The starting design is a 112-residue nanobody that sits against a putative kinase from Actinomycetes, chiefly by way of its CDR2 loop. All structures and binding effects described here are inferred by computation, and none has been observed experimentally.

Target sequence: MTRLLITRGLPASGKTTFARTLQPHVVRVNRDDLRRMLHGRRLYTDRAEAEVSLAQRAAVDALLGRGVSVIVDDTNLRDDAVRRWAATAARHGAGFEVHDFTDVPLEECIRRDAGRDEDDRVGADGIRRMHALYLAGPADGPGV

Starting nanobody: EVQLVESGGGLVQAGGSLRLSCVASGIIVSEAALAWYRQPPGNERDWVATIYRKSIAYADSVKGRFTVSRDNAKNTLYLQMNSLEPEDTATYYCWDDDNDIWGQGTLVTVSS

Backbone model:
């Protein structure tokens, strides 16, 4: 049975480590790799991100349509991302799995990110922003 | 020095069950990305299952019949194999992704 898997989590939470162990049996699609492939480096302009999203959707749809199982190895932290991928899986009659890494502590993600190669690094400020937007609970609200 | 040692293989009739063990040293099983692979006679190694943190994924051919688990106190990875079929006959290996280390393998033979 063809499956669509997605990861969820902060940068450097272990998503890619998991996804690599499934290759080549589950094909990996990753936005950072697409950014580098399509534009030569990670551009974050609106136009560049739209082109990355177009390529990503096209690749996932084509692979699932041919009976190839896929893992979307991205942060997928927005609620609409999970729903949209679930709908994609449903259109192809594929199984759908969410592999969640959001329980990896924020400071661990920041520490691991800092140890990555410069081309792969996101940076502490970016990771803290993602955590505040998507993962912070009432206990993490504004303090002092 | 990472070492992985598989055990629990043997001869079993179709429909039977076996539990394989992979005892690890030099890594912490609860933190590692670990996988089971199998090599049928005369064929290449095929992925069976992966476990990393709370995430477990299975190959389609074994999903619903095989279960991966860990015993962190014993630093051991398990593969519970139920409803075995002759096509499951293979040497089973555990693999540590981070260090690219394989165990020696344990032979499972499923007779009809």
């Amino acid at each position: 049975m063809t499956r669509l898997l997605i990861t969820r989590g902060l940068p450097a939470s272990g998503k890619t480590t998991f996804a690599r162990t499934l290759q080549p049996h589950v094909v990996r699609v990753n936005r950072d790799d697409l950014r580098r492939m399509l534009h030569g480096r990670r551009l974050y302009t609106d136009r560049a991100e739209a082109e990355v999203s177009l390529a990503q959707r096209a690749a996932v749809d084509a692979l699932l349509g041919r009976g190839v199982s896929v893992i979307v190895d991205d942060t997928n932290l927005r609620d609409d991302a999970v729903r949209r991928w679930a709908a994609t899986a449903a259109r192809h009659g594929a199984g759908f799995e969410v592999h969640d890494f959001t329980d990896v502590p924020l400071e661990e993600c920041i520490r691991r990110d800092a140890g990555r190669d410069e081309d792969d690094r996101v940076g502490a400020d970016g990771i803290r922003r993602m955590h505040a937007l998507y993962l912070a609970g009432p206990a993490d609200g504004p303090g002092v | 020095e990472v070492q992985l040692v598989e055990s629990g293989g043997g001869l079993v009739q179709a429909g039977g069950s076996l539990r394989l063990s992979c005892v690890a040293s030099g890594i912490i099983v609860s933190e590692a990305a670990l996988a089971w692979y199998r090599q049928p006679p005369g064929n290449e190694r095929d992925w069976v299952a992966t476990i990393y943190r709370k995430s477990i994924a299975y190959a389609d051919s074994v999903k619903g019949r095989f279960t991966v688990s860990r015993d962190n106190a014993k630093n051991t990875l398990y593969l519970q194999m139920n409803s075995l079929e002759p096509e499951d006959t293979a040497t089973y290996y555990c693999w540590d992704d981070d260090n690219d280390i394989w165990g020696q393998g344990t032979l499972v033979t499923v007779s009809s």

Residues are numbered sequentially along each chain, not by an antibody scheme. The binder's Thr50, Tyr52, Ser55 and Ala57 gather around Phe18, on a target helix that also presents Thr17, Thr21 and Leu22. The binder's Arg53 and Lys54 reach a target loop carrying Phe101, Asp103 and Val104, while CDR3 rests on target Thr21. Each mutant is built from, and compared with, the best design so far, called the template.

The first mutant, A57V, scores below the template. The binder's Ala57 lies against target Phe18 and Leu22, and with valine the model finds no reliable binding arrangement. A branched side chain may be hard to accommodate in this setting, though no contacts are available to confirm it.

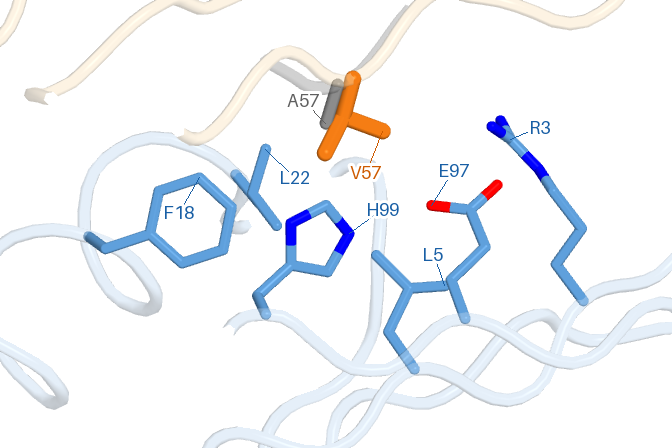
The A57V swap near target Leu5, Phe18 and Leu22, with the old side chain gray, the new one orange and target residues blue. Throughout, dashed lines are the polar contacts of just the one model drawn; the discussion ignores those that don't recur across predictions.

R53N also ranks worse. The binder's Arg53 lies along target Phe101 and Val104, whereas the asparagine mutant has no well-defined placement. Asparagine is shorter and uncharged, and plausibly cannot replace arginine's reach toward this loop.

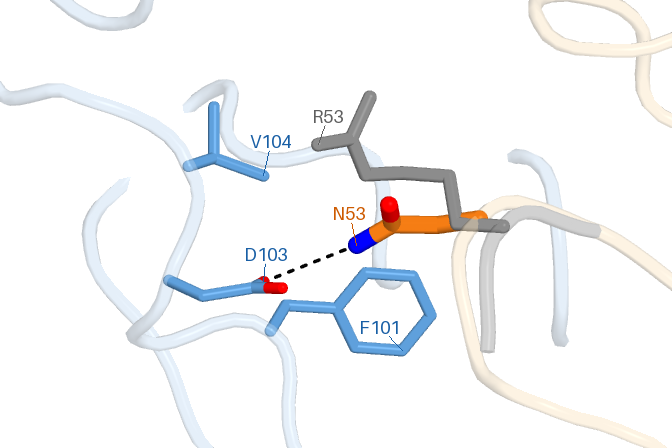
The R53N swap beside target Phe101, Asp103 and Val104.

Combining Y52F with S55A gives a mutant strongly disfavored by the calculation. In the template, the binder's Tyr52 meets target Gly14, Thr17, Phe18 and Phe101, and its Ser55 hydrogen-bonds to target His99. Each swap removes a hydroxyl, and the complex becomes uncertain, but neither can be blamed individually.

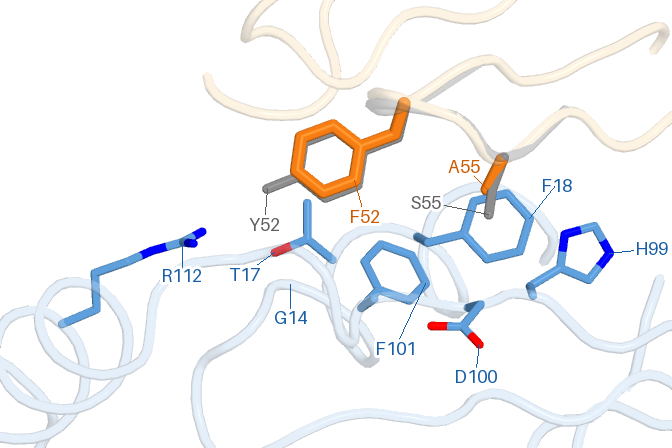
Y52F and S55A laid onto the earlier design's pose, near target Gly14, Phe18, His99 and Phe101.

The CDR1 swap A33H scores above the template. Alanine only grazes target Thr17 and Thr21, whereas histidine nestles against Gly14, Thr17 and Phe18 and hydrogen-bonds to the Gly14 backbone. A ring that both fills space and offers a polar partner seems well suited to this junction of loop and helix.

Other contacts shift too. The binder's Tyr52 gains a hydrogen bond to the target's Ser13 backbone, its Arg53 a salt bridge to target Asp103, and its Asp46 a hydrogen bond to target His25. Among the losses, the binder's Ala57 parts from target Phe18. His33 is carried forward.

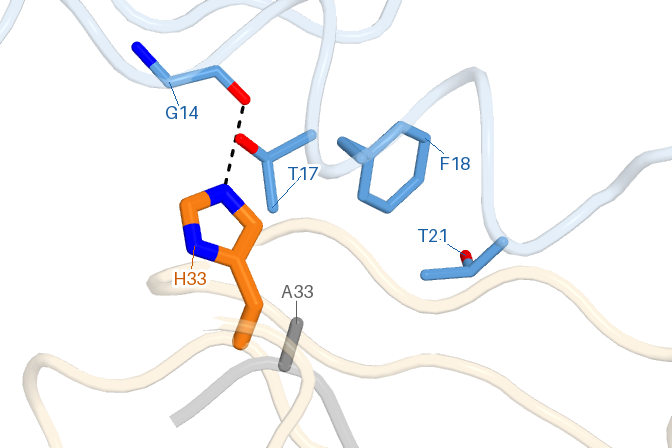
The A33H swap among target Gly14, Thr17, Phe18 and Thr21.

With R53Y, the nanobody is less likely to bind, by the model. Tyrosine keeps the contact with target Val104 and adds Pro105, but cannot form arginine's salt bridge to Asp103. The extra packing, here and elsewhere in CDR2, apparently fails to repay the lost charge pair.

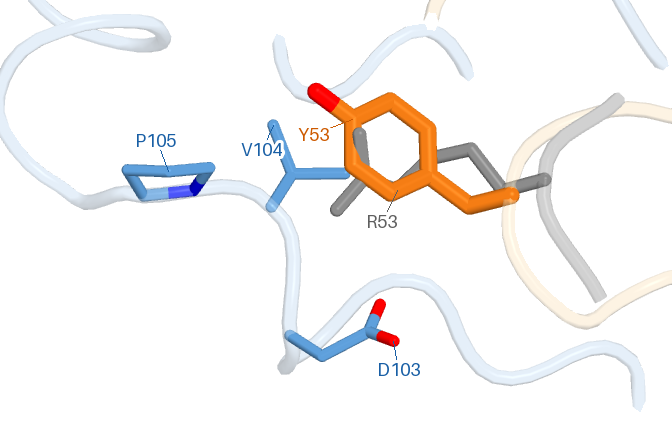
The R53Y swap beside target Asp103, Val104 and Pro105.

Together, S55R and D97L rank far worse. The binder's Ser55 sits among target Phe18, His99 and Phe101, hydrogen-bonded to the histidine, and its Asp97 touches target Thr17 and Thr21. The mutant yields no dependable complex. Crowding by arginine at the serine's site is plausible, but the two effects are not separated.

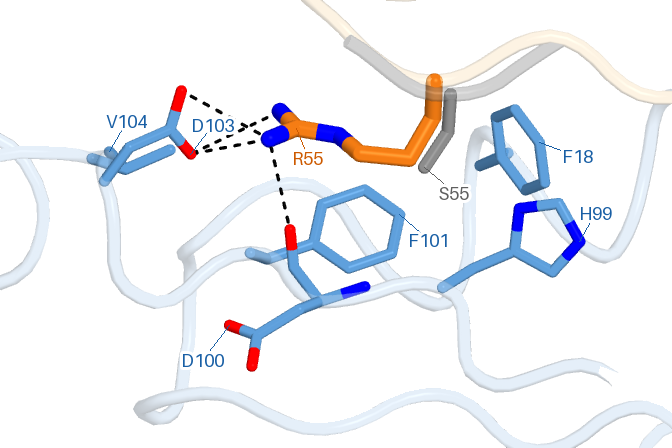
The S55R swap near target Phe18, His99 and Phe101.

Y58W scores about level with the template and is not retained. The binder's Tyr58 hydrogen-bonds to target Arg3 through a backbone interaction, and tryptophan only brushes that residue. The identity of this aromatic side chain seems to matter little.

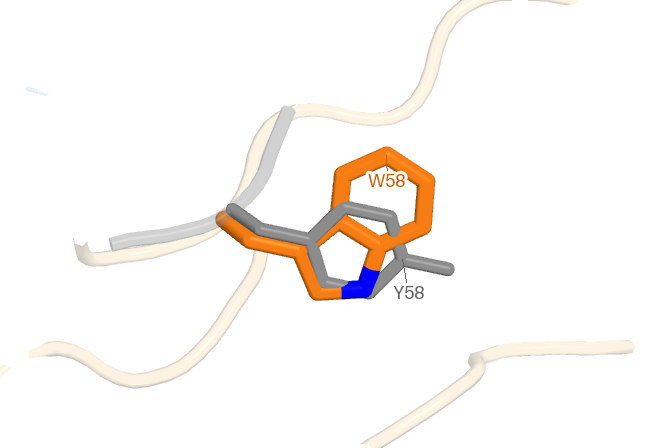
The Y58W swap, with no target residue close enough to be drawn.

A57V, now made alongside His33, is favored by the calculation. In this template the binder's Ala57 touches only target Leu22, while valine reaches Leu5, Phe18 and Leu22, a hydrophobic patch spanning strand and helix. The hydrogen bond from binder Asp46 to target His25 disappears, yet Val57 joins the template.

The same swap ranks worse in the starting design, which differs only at position 33. His33 probably settles the binder so that a gap opens for valine's two extra methyl groups. The value of a swap can thus depend on the rest of the interface.

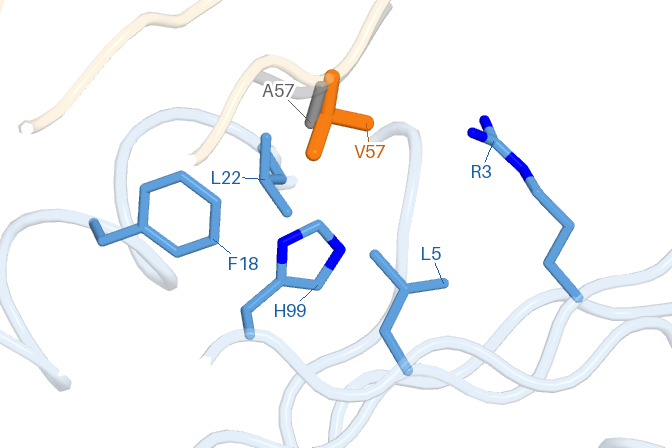
The A57V swap among target Leu5, Phe18 and Leu22.

The mutant pairing A32E with D97Y ranks better. Binder position 32 has no lasting target contact as either alanine or glutamate. At binder position 97, in CDR3, aspartate touches only target Thr21, whereas tyrosine spreads over Thr17, Arg20 and Thr21. A broad ring covering the helix is the likelier explanation, although neither swap is tested alone. Both are carried forward.

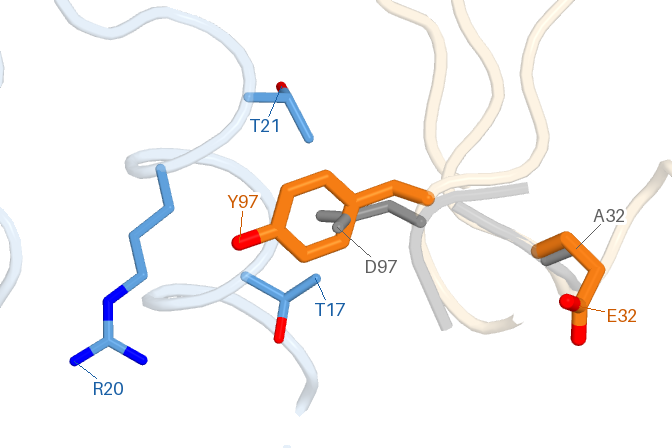
The D97Y and A32E swaps, with target Thr17, Arg20 and Thr21.

Repeated on this template, R53Y scores below it. The binder's Arg53 pairs with target Asp103 but also lies near the positively charged target Arg112. Tyrosine removes both interactions and keeps the contact with Val104, which suggests that the attraction is worth more than the repulsion costs.

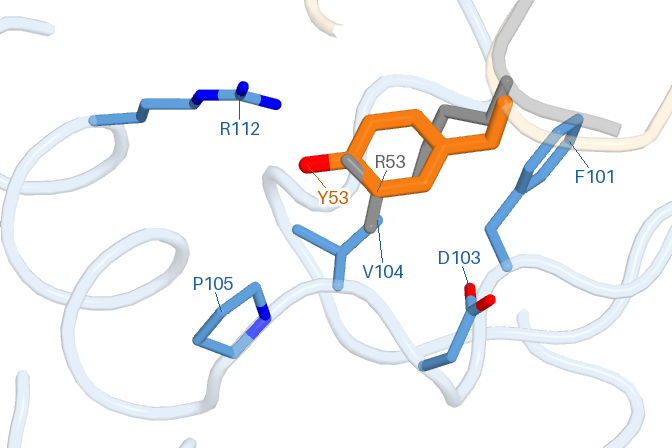
The R53Y swap near target Asp103, Val104 and Arg112.

Y52L together with R53Y is far less likely to bind, by the model. The template's Tyr52 contacts target Gly14, Phe18 and Phe101 and hydrogen-bonds to Arg112 and the Ser13 backbone. With both it and Arg53 replaced, no convincing placement emerges. The decline exceeds that of R53Y alone, implicating the leucine.

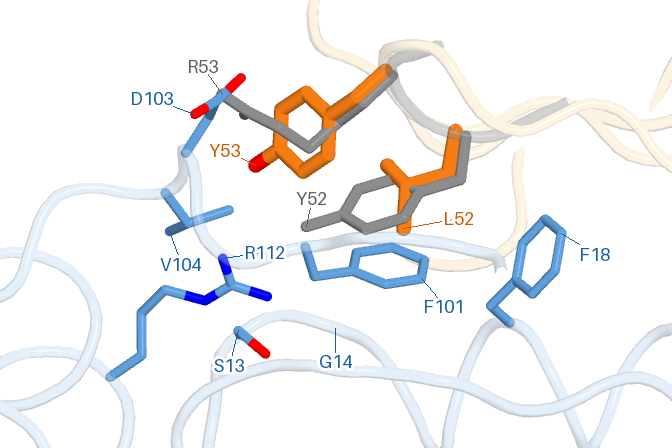
The Y52L and R53Y swaps near target Ser13, Phe18, Phe101, Asp103 and Arg112.

The calculation disfavors R53Y combined with D98K. Again tyrosine touches target Val104 without the bridge to Asp103. The binder's Asp98 only skims target Thr17, and lysine finds no stable partner. The result resembles that of R53Y alone, so the charge reversal in CDR3 offers no evident rescue.

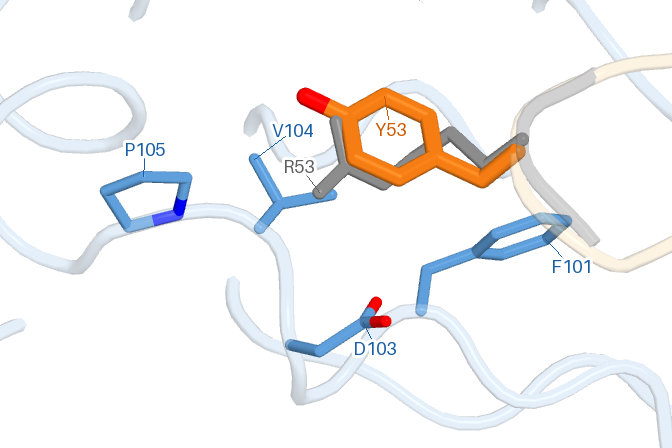
The R53Y swap beside target Phe101, Asp103 and Val104.

Y52L by itself ranks far worse, showing that this swap suffices for a large decline. The model can no longer place the binder with confidence. Leucine is hydrophobic, but lacks both the flat ring that meets target Phe18 and Phe101 and the hydroxyl available for hydrogen bonding near Ser13 and Arg112.

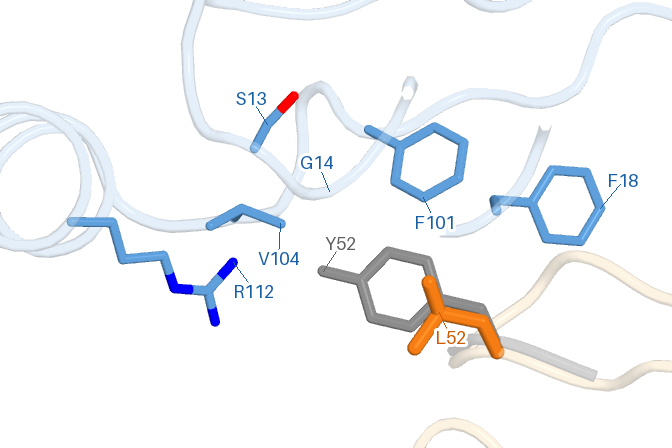
The Y52L swap among target Ser13, Phe18, Phe101 and Arg112.

The reversion H33A scores below the template. Alanine gives up the hydrogen bond and packing at target Gly14, again merely grazing Thr17 and Thr21. The binder's Tyr52 also loses its bonds to target Ser13 and Arg112, and gains such as a salt bridge from binder Lys54 to target Asp103 do not compensate. His33 therefore appears to help position Tyr52 as well as making contacts of its own.

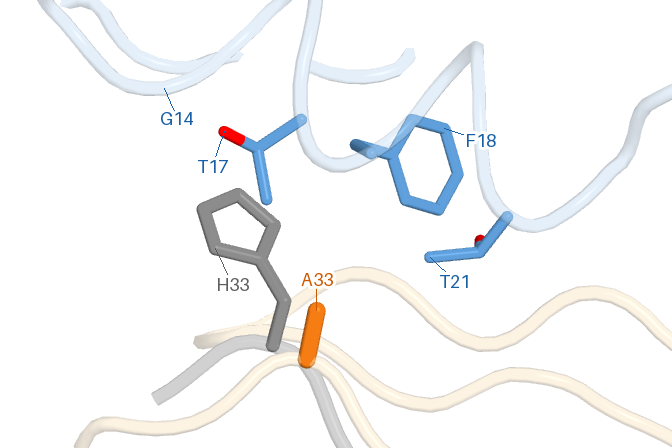
The H33A swap near target Gly14, Thr17, Phe18 and Thr21.

Y52G is heavily disfavored by the calculation, and leaves the arrangement of the complex unresolved. Glycine removes the whole side chain lying between target Gly14, Phe18 and Phe101, and may also loosen CDR2. Since leucine fares poorly too, the site seems to need more than hydrophobic bulk.

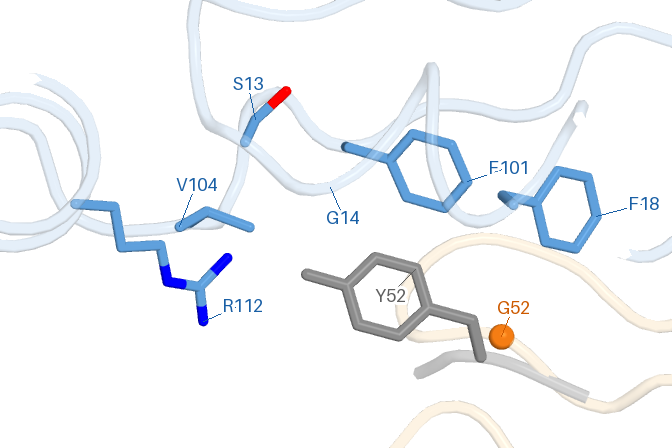
Y52G laid onto the earlier design's pose, near target Ser13, Gly14, Phe18 and Phe101.

With R53I, the design falls far below the template. Isoleucine makes only glancing contact with target Phe101 and Val104 and cannot pair with Asp103. It presumably forfeits both arginine's charge and the packing that tyrosine manages to preserve.

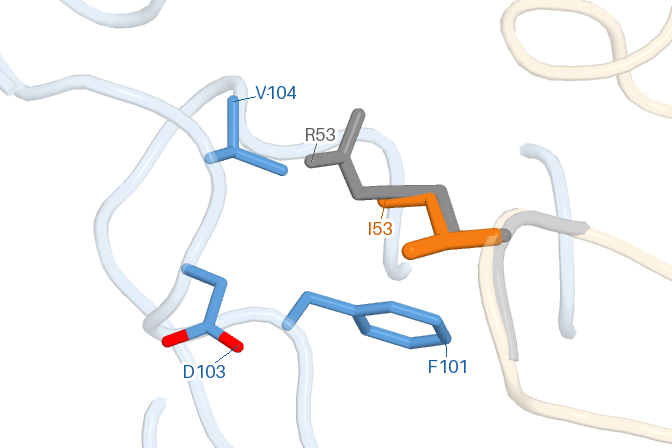
The R53I swap beside target Phe101, Asp103 and Val104.

Y52L paired with D98K ranks far worse, and no trustworthy complex is obtained. The binder's Asp98 has only a marginal contact with target Thr17, whereas its Tyr52 is central. Y52L alone gives a similarly large decline, so little can be concluded about the lysine.

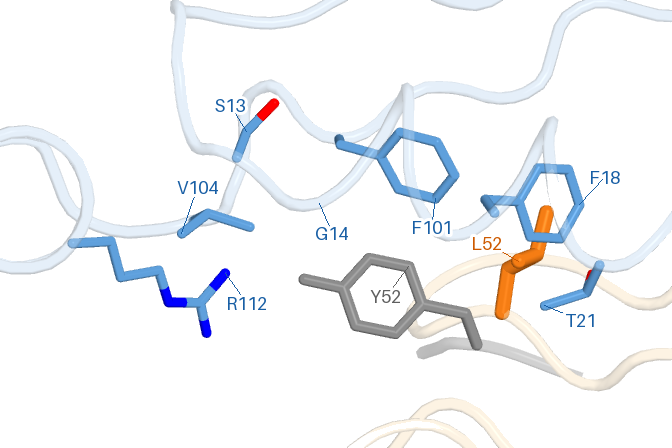
Y52L laid onto the earlier design's pose, near target Ser13, Phe18, Phe101 and Arg112.

The best design overall carries A32E, A33H, A57V and D97Y. It ranks far better than the starting nanobody, although its predicted interface is only moderately confident.

Final nanobody: EVQLVESGGGLVQAGGSLRLSCVASGIIVSEEHLAWYRQPPGNERDWVATIYRKSIVYADSVKGRFTVSRDNAKNTLYLQMNSLEPEDTATYYCWDYDNDIWGQGTLVTVSS

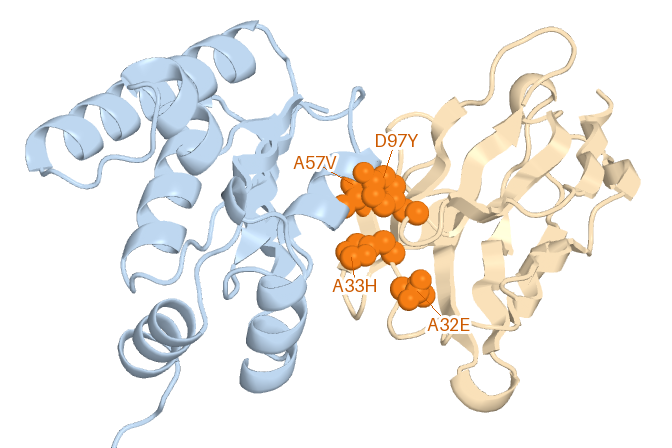
The whole final complex, with the target pale blue, the binder pale orange and side chains that differ from the start as orange spheres.

For this target, the predictions favor a binder that surrounds Phe18 and anchors to the loops nearby. They favor tyrosine at binder position 52, for aromatic packing and hydrogen bonds to target Ser13 and Arg112, and histidine at 33, to engage the target's Gly14 backbone. Position 53 does best with arginine, long and positive, facing target Asp103. Once His33 is present, valine at 57 suits the hydrophobic patch of target Leu5, Phe18 and Leu22. With less certainty, since neither position is changed alone, the predictions also favor a small hydroxyl-bearing residue at binder position 55, beside target His99, and tyrosine at 97, over the target helix. Binder positions 32, 58 and 98 show little sign of contributing through their side chains. The swaps to avoid, by the model, are those that strip the ring from Tyr52, shrink His33 to alanine or replace Arg53 with a neutral residue.